Nanobody variants against ribosomal protein uL14m

The target was uL14m, a protein of the large mitochondrial ribosomal subunit, from Dictyostelium discoideum. Its site was a patch of largely hydrophobic strands, edged by polar side chains and lysine-rich loops.

Target sequence: MIIKGSNFSVMDNSGARKVQCIQTLEGKKPTSLLRVGDKIVVVIKKMEKRKGGKYKLKVKKSDVCYAVIVKSKQPVRRKSGIIVNAGENGVILLTKTKEPIGTRLTGVVFKEVQRTGLLKNVSISKYII

Starting nanobody: EVQLVESGGGVVQPGGSLRLSCAASGFTDPGHNEYWYRQAAGIERELIAAIMPQGDTFYVDSVKGRFTISRDNSENTMYLQMNSLRAEDTGLYYCARSGINDGHISDFALLDLSWGQGTLVTVSS

The predicted pose of the binder on its target:
């Protein structure tokens, strides 16, 4: 189940590795179940190892930012009848204007996210499932 | 622009309690998230608690069950009740609130936060 307080791995090259949901967006009903494609507010818990150097960091630990859920442990039924789930919950990070912070995916993303249009400017390579 | 002032810090023994306050001046409506961060020596500021406009709250695991965030909208003041304090709770405590202000976005800043000056909490015997 994905709810407020859930932890996520970051599936983009934003610099963050782990985040935690602190707030849901879209006044969805009391059941509050979050699914792939939902936007949330997260706090960055862990960063990727030593990227710093001279390159300007896009995010840092304890930053609060937007994110979108891109894969889940929760089973997803597709129209074909196939059921898909991931070994972990995953997000990509978004700017204040809700556009991707990263430029490429670094981990697996469910294809349902493509319908959001958020991946248009993100190199997706072989990571869409 | 909102100015935030923390108060209520001090020295307390392990197991003791403190109540921190964050008074806001230059009042805006209570439609923003409000946060408590803390910074121990040699560590970057870390989020510890949040309160949303509807009263919903969030706590990191290290303070869950011991700390309570609350808000008094009539006083435009946020509080952090800290119970069962431990030595590792020592640090500077900052309040922050989200501001939606395009002119204050850094290159890749995600939510624009306004910050107070901090209040020192020392837990020692």
């Amino acid at each position: 189940m994905i709810i407020k307080g859930s932890n996520f791995s970051v599936m983009d090259n934003s610099g963050a590795r782990k985040v935690q949901c602190i707030q849901t967006l879209e006044g969805k009903k009391p059941t509050s179940l979050l699914r792939v494609g939902d936007k949330i507010v997260v706090v960055i818990k862990k960063m990727e190892k030593r990227k710093g150097g001279k390159y300007k960091l896009k995010v840092k630990k304890s930053d609060v930012c937007y994110a979108v859920i891109v894969k889940s442990k929760q089973p997803v039924r597709r129209k074909s009848g196939i059921i898909v789930n991931a070994g972990e919950n995953g997000v990509i990070l978004l700017t204040k204007t809700k556009e991707p912070i990263g430029t490429r995916l670094t981990g697996v993303v469910f294809k349902e996210v493509q319908r959001t249009g958020l991946l248009k400017n993100v190199s997706i390579s072989k990571y869409i499932i | 622009e909102v100015q935030l002032v923390e108060s209520g810090g001090g020295v307390v023994q392990p197991g003791g309690s403190l109540r921190l306050s964050c008074a806001a001046s230059g009042f805006t409506d209570p439609g923003h998230n409000e946060y408590w961060y803390r910074q121990a020596a040699g560590i970057e500021r870390e989020l510890i608690a949040a309160i949303m406009p509807q009263g919903d709250t969030f706590y990191v695991d290290s303070v869950k069950g011991r700390f309570t965030i609350s808000r008094d909208n009539s006083e435009n003041t946020m509080y952090l009740q800290m119970n069962s304090l431990r030595a590792e709770d020592t640090g500077l405590y900052y309040c922050a609130r989200s501001g939606i202000n395009d002119g204050h976005i850094s290159d890749f800043a995600l939510l624009d936060l306004s910050w107070g000056q901090g209040t020192l909490v020392t837990v020692s015997s």

All structures and binding effects here, however plausible, were computed rather than measured. Numbering is sequential along each chain and follows no antibody scheme.

At the start, the nanobody's CDR3 paired backbones with target Val64 through Leu111, while Leu110 lay against target Val59, Val64, Cys65 and Ile101. In CDR2, Asp56 formed a salt bridge to target Lys4, and Phe58 covered target Gln20 and Ile22. This design was the first running best.

Phe58→Tyr/Asp112→Ile gave a much poorer predicted binder. It added a hydroxyl to the ring over target Gln20 and Ile22 and removed an acid that had no steady partner. The variant could not be placed reliably, so contacts offered no explanation.

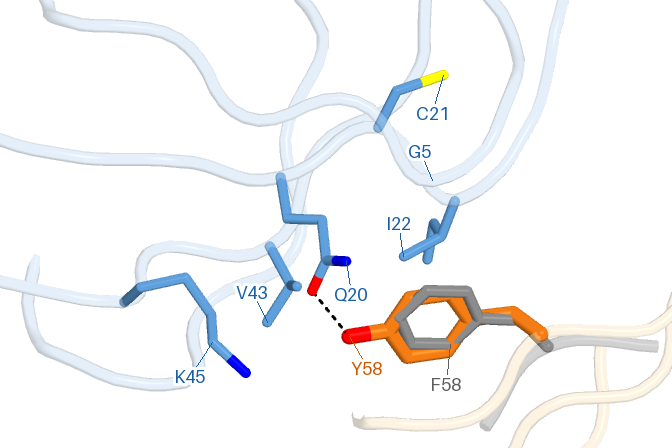
Phe58→Tyr near target Gln20, Ile22 and Lys45, with the old side chain gray, the new one orange and target residues blue. Dashes in these pictures mark polar contacts in a single prediction; the text follows the consensus of the predictions, so the two can differ.

Ala109→Tyr/Leu110→Asn made a poorer predicted binder. Tyr109 hydrogen-bonded to the target backbone from Leu57 to Val59, and Asn110 traded the leucine's hydrophobic contacts for a hydrogen bond to target Asp63. The nanobody shifted, and Ile105, Phe108 and Leu111 lost packing, which may have outweighed the new bonds.

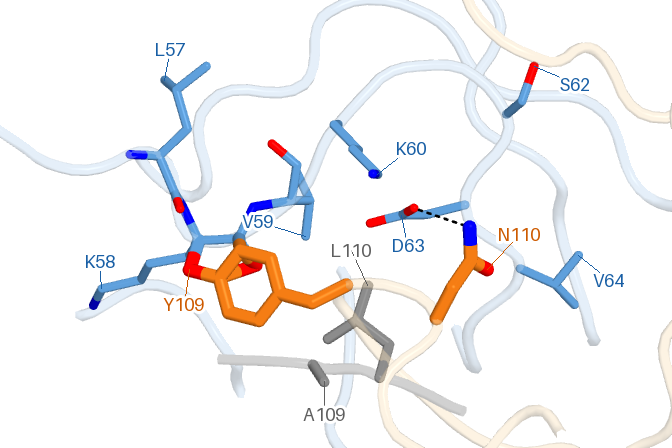
Ala109→Tyr/Leu110→Asn near target Lys58, Val59 and Asp63, with the old binder overlaid on the new pose.

Phe58→Tyr/Asn101→Asp/Asp102→Pro/Ala109→Tyr left predicted binding about the same, and the starting design stayed. Tyr58 added hydrogen bonds to target Gln20 and Lys45, and Tyr109 reached target Lys58, while positions 101 and 102 contributed little contact. Packing lost by Leu47, Ile105 and Leu110 perhaps cancelled the gains.

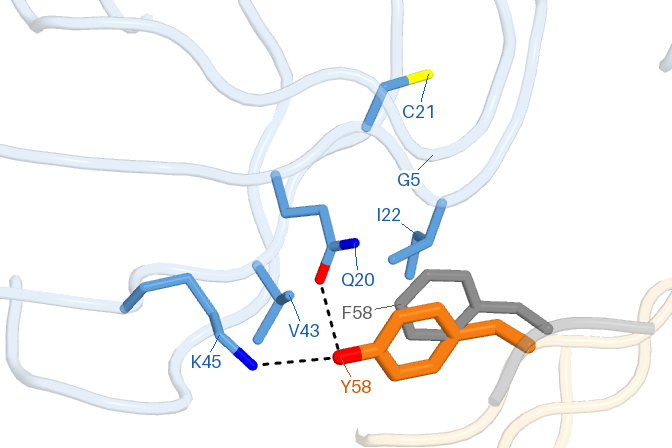
Phe58→Tyr beside target Gln20, Ile22 and Lys45.

With Asp56→Gly/Phe58→Tyr/Phe108→Ser/Leu110→Asn, the nanobody was a poorer predicted binder. It gave up the acid paired with target Lys4, the ring on target Lys58 and the leucine on the hydrophobic patch. No dependable pose emerged to show which loss mattered.

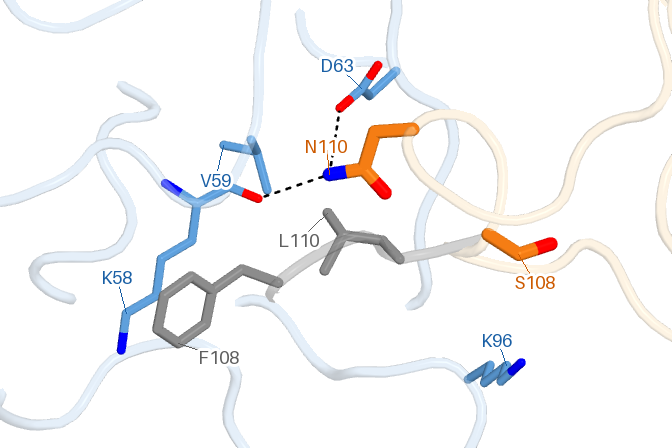
Phe108→Ser/Leu110→Asn near target Lys58, Asp63 and Lys96, with the old binder overlaid on the new pose.

Phe58→Tyr/Asp102→Pro/Ile105→Ser/Ala109→Tyr produced a slightly better predicted binder and became the running best. Tyr58 kept the ring's packing and added a hydrogen bond to target Gln20. Ser105 lost the isoleucine's contact with target Lys96, and neither Pro102 nor Tyr109 touched the target steadily. The hydroxyl at 58 was a plausible contributor, though it was not tested alone.

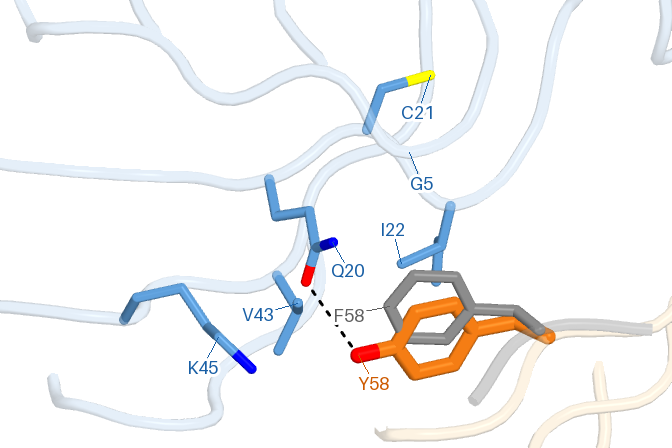
Phe58→Tyr among target Gln20, Ile22 and Val43.

Phe108→Ser/Leu110→Asn yielded a better predicted binder and was carried forward. In the running best, Phe108 had no steady contact and Leu110 only grazed its patch. Ser108 now brushed target Thr95 and Lys96, and the Asn110 amide hydrogen-bonded to target Asp63. Asn110 had appeared in two poorer variants, but there it replaced a well-packed leucine, so the exchange may have cost less here.

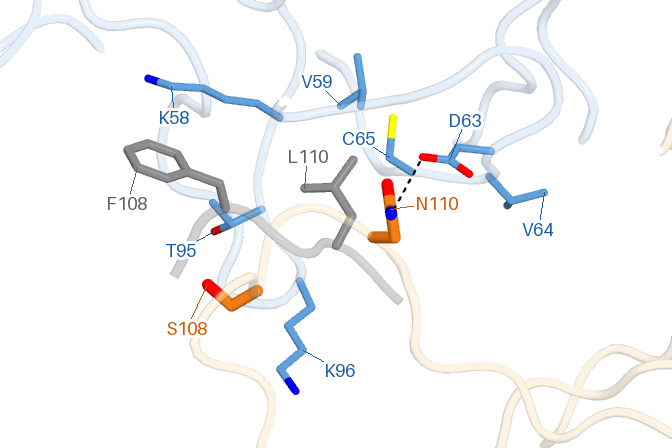
Phe108→Ser/Leu110→Asn beside target Asp63, Thr95 and Lys96.

Tyr109→Leu/Asn110→Ala/Leu111→Pro/Asp112→Thr was a far poorer predicted binder. Leu109 still packed against the target, but Ala110 lost the hydrogen bond to target Asp63, and Thr112 lost a salt bridge that Asp112 had by now formed with target Lys96. Proline has no backbone NH to donate, which probably explained why position 111 no longer paired with target Val64.

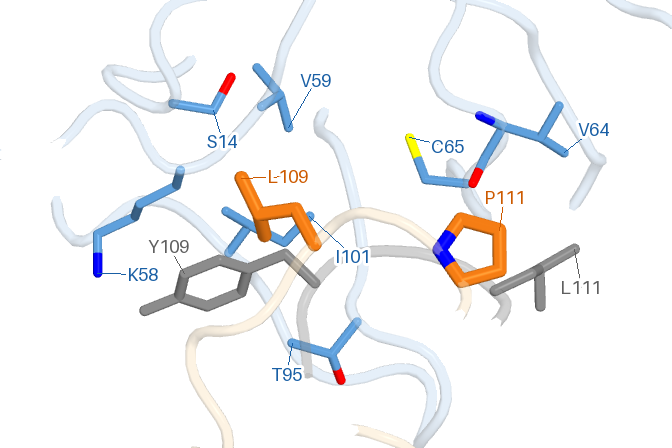
Tyr109→Leu/Leu111→Pro near target Lys58, Val64 and Ile101.

Asn33→Thr/Thr57→Gln/Ser108→Gln/Tyr109→Asn resulted in a poorer predicted binder. In CDR1, the shorter Thr33 lost the hydrogen bond to target Gln23, while in CDR3 Asn109 no longer reached target Lys58. Gln57 kept its backbone bond to target Lys4, and Gln108 only skimmed target Lys96. Tyr58 also lost a hydrogen bond to target Lys45 that was present in the running best.

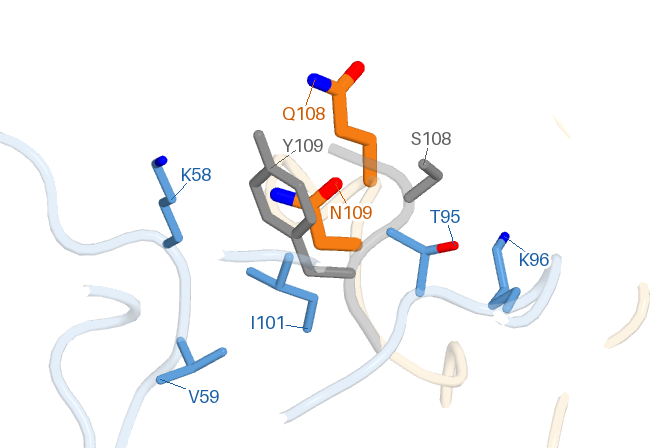
Ser108→Gln/Tyr109→Asn near target Lys58, Thr95 and Lys96.

Tyr58→Val/Asn110→Met/Leu111→Trp/Asp112→Ala came out a much poorer predicted binder. It removed side chains bonded to target Gln20, Lys45, Asp63 and Lys96, and put a bulky ring where leucine had fitted against target Val64 and Tyr66. The pose was too uncertain to separate these effects.

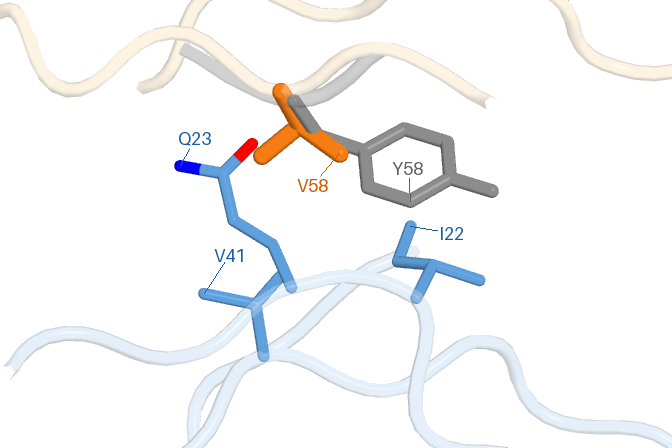
Tyr58→Val near target Ile22, Gln23 and Val41, with the old binder overlaid on the new pose.

Asn101→Asp/Ser106→Pro was neither a better nor a poorer predicted binder and was not kept. Neither CDR3 position held the target before or after. New hydrogen bonds from His104 and Ser108 to target Lys96 brought no evident benefit.

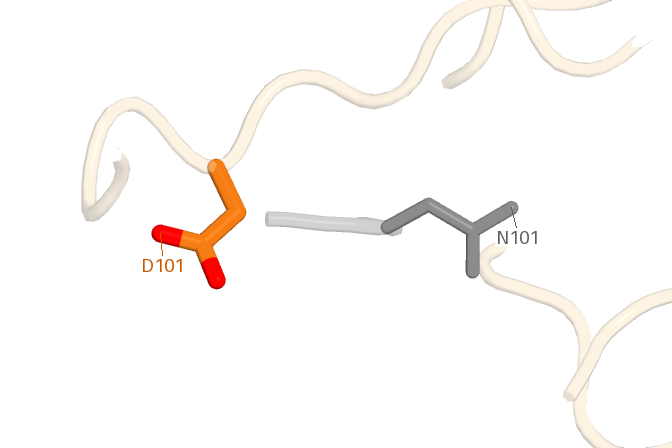
Asn101→Asp, with the old binder overlaid on the new pose and no target residue close enough to draw.

Asp29→Phe/Asp56→Gly led to a poorer predicted binder. Position 29 made no steady contact in either form, whereas Gly56 lost both the salt bridge to target Lys4 and the packing on target Lys4 and Pro30. The pose moved and Tyr58 lost contacts too, suggesting that Asp56 helped hold CDR2 in place.

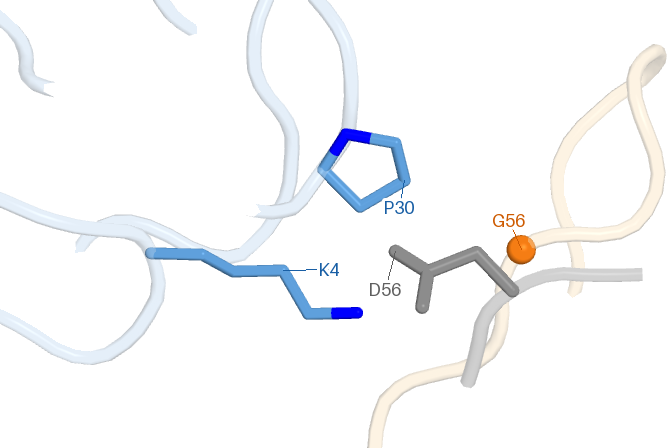
Asp56→Gly beside target Lys4 and Pro30.

Asp107→Asn made no appreciable difference to predicted binding and was set aside. Neither the acid nor the amide engaged the target steadily, so this charge seemed dispensable.

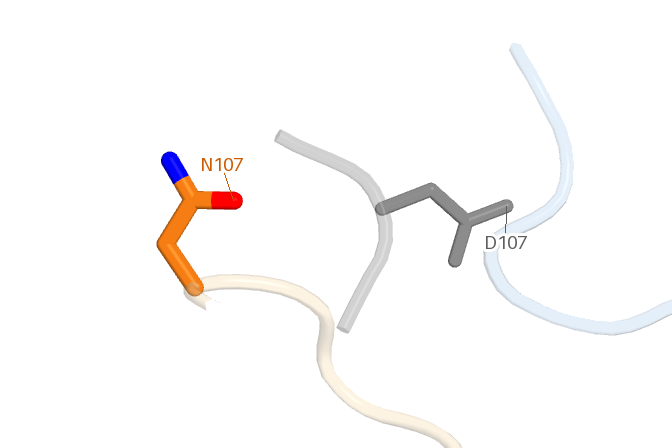
Asp107→Asn, with the old binder overlaid on the new pose and no target residue near enough to show.

Asp112→Ile alone gave a better predicted binder, the new running best. It exchanged the salt bridge to target Lys96 for packing on target Val64. Leu47 also settled on target Ile22, and Tyr109 gained contacts with target Val59 and the Lys60 backbone. Covering a hydrophobic strand was apparently worth more than pairing with a flexible lysine. The same substitution had been part of the much poorer first variant, so its value probably depended on the surrounding loop.

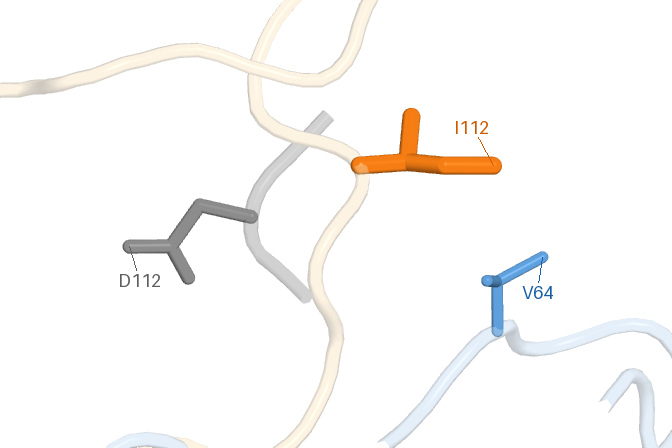
Asp112→Ile beside target Val64, with the old binder overlaid on the new pose.

After Ser106→Asn/Tyr109→Trp/Leu111→Met/Ile112→Thr, the design was a far poorer predicted binder. The pose shifted, with Trp109 leaving the tyrosine's site for target Gln23, Leu25, Val41 and Tyr66. Met111 lost the backbone pairing with target Val64, Thr112 turned from that valine to target Lys96, and Asn110 lost its bond to target Asp63. Position 106 stayed out of contact.

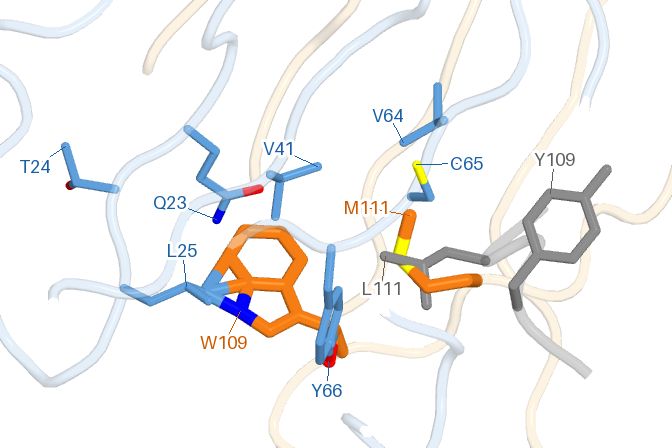
Tyr109→Trp/Leu111→Met near target Gln23, Val64 and Tyr66, with the old binder overlaid on the new pose.

Asp56→Trp/Asp107→Ser/Asn110→Leu/Ile112→Leu also made a much poorer predicted binder. Trp56 spread over more target surface but could not form the salt bridge to target Lys4, and Leu110 met target Asp63 without a hydrogen bond. Leu112 failed to hold target Val64, hinting that shape mattered there as well as hydrophobicity. Position 107 remained unengaged.

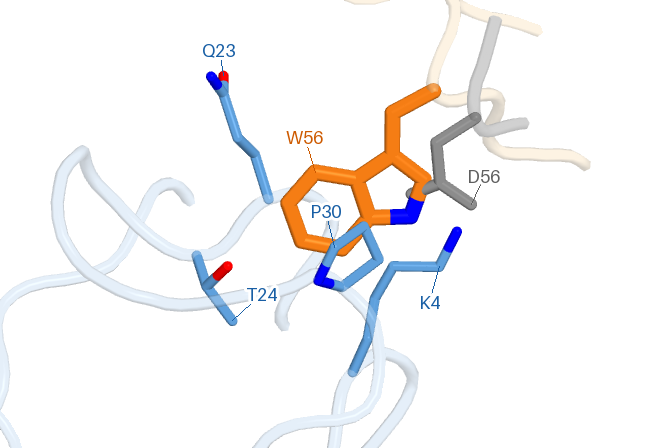
Asp56→Trp among target Lys4, Gln23, Thr24 and Pro30.

Asp107→Leu/Ser108→Glu/Tyr109→Phe/Ile112→Tyr proved a far poorer predicted binder. It removed the hydroxyl from Tyr109, which had bonded to target Asp63 and the Lys60 backbone, and enlarged the residue on target Val64. Without a trustworthy pose, the cause remained open.

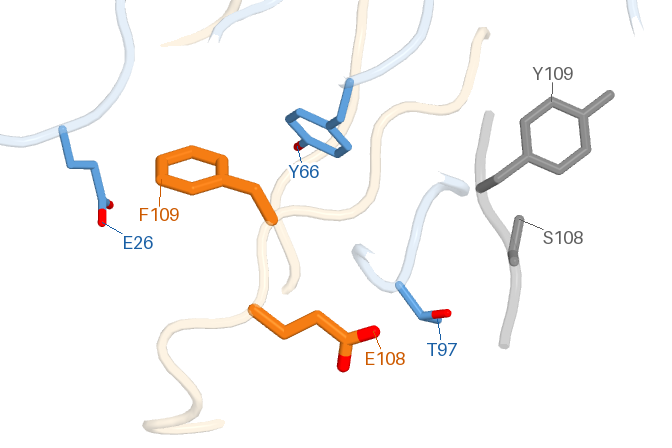
Ser108→Glu/Tyr109→Phe near target Glu26, Tyr66 and Thr97, with the old binder overlaid on the new pose.

Pro30→Ser/Gly99→Pro/Tyr109→His/Leu113→Asp was a comparable predicted binder, and the running best stood. Like tyrosine, His109 lay against target Val59 and Ile101 and hydrogen-bonded to target Asp63, suggesting that another polar ring could serve. The other three positions had little or no contact before or after.

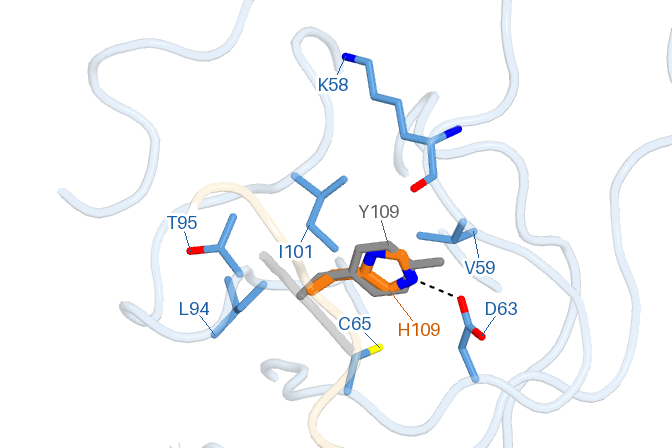
Tyr109→His among target Lys58, Val59, Asp63 and Ile101.

Ser108→His/Asn110→Val gave a poorer predicted binder. Both positions kept their backbone bonds to target Lys96, but Val110 set a nonpolar side chain against target Asp63 and lost the hydrogen bond. That was a likely cost, although Asp56, Tyr58 and Tyr109 lost contacts as well.

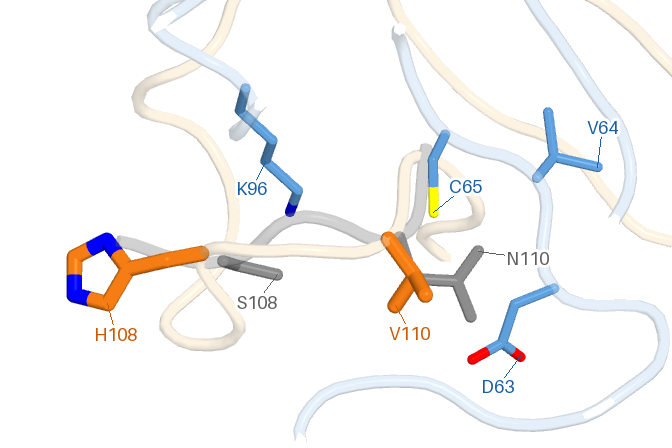
Ser108→His/Asn110→Val near target Asp63, Val64 and Lys96.

The best design overall carried Phe58→Tyr/Asp102→Pro/Ile105→Ser/Phe108→Ser/Ala109→Tyr/Leu110→Asn/Asp112→Ile. It was a far better predicted binder than the start, with a confidently modelled interface.

Final nanobody: EVQLVESGGGVVQPGGSLRLSCAASGFTDPGHNEYWYRQAAGIERELIAAIMPQGDTYYVDSVKGRFTISRDNSENTMYLQMNSLRAEDTGLYYCARSGINPGHSSDSYNLILSWGQGTLVTVSS

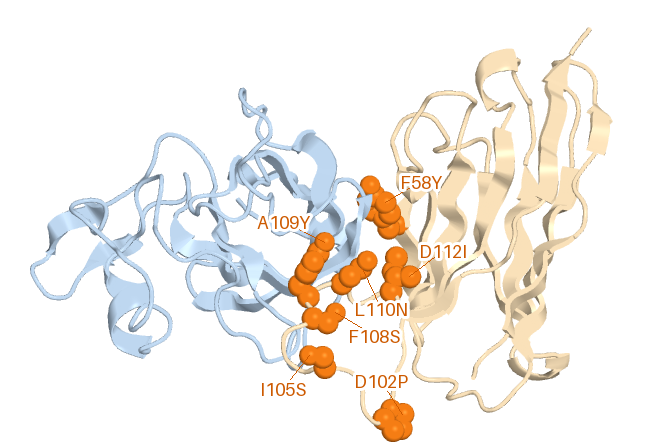
The whole final complex, with the target pale blue, the binder pale orange and side chains that differ from the start as orange spheres.

The predictions favored an interface carried by binder positions 108 to 112, running from polar to hydrophobic. Ser108 paired backbones with target Lys96, a hydrogen-bonding ring at 109 (tyrosine or histidine) and asparagine at 110 met target Asp63, and Leu111 and Ile112 covered target Val64. In CDR2, they favored an acid at 56 for target Lys4 and tyrosine at 58 for target Gln20, Ile22 and Lys45. Binder Asn33, Tyr35, Tyr37, Arg45, Leu47 and Met52 supplied supporting contacts.

Most substitutions were tested in groups, and Asn110 and Ile112 featured in gains only after CDR3 had changed around them. Within those limits, the predictions argued against removing the acid at 56, replacing Asn110 with a nonpolar residue, putting tryptophan at 109, or disturbing the backbone pairing of Leu111 with target Val64.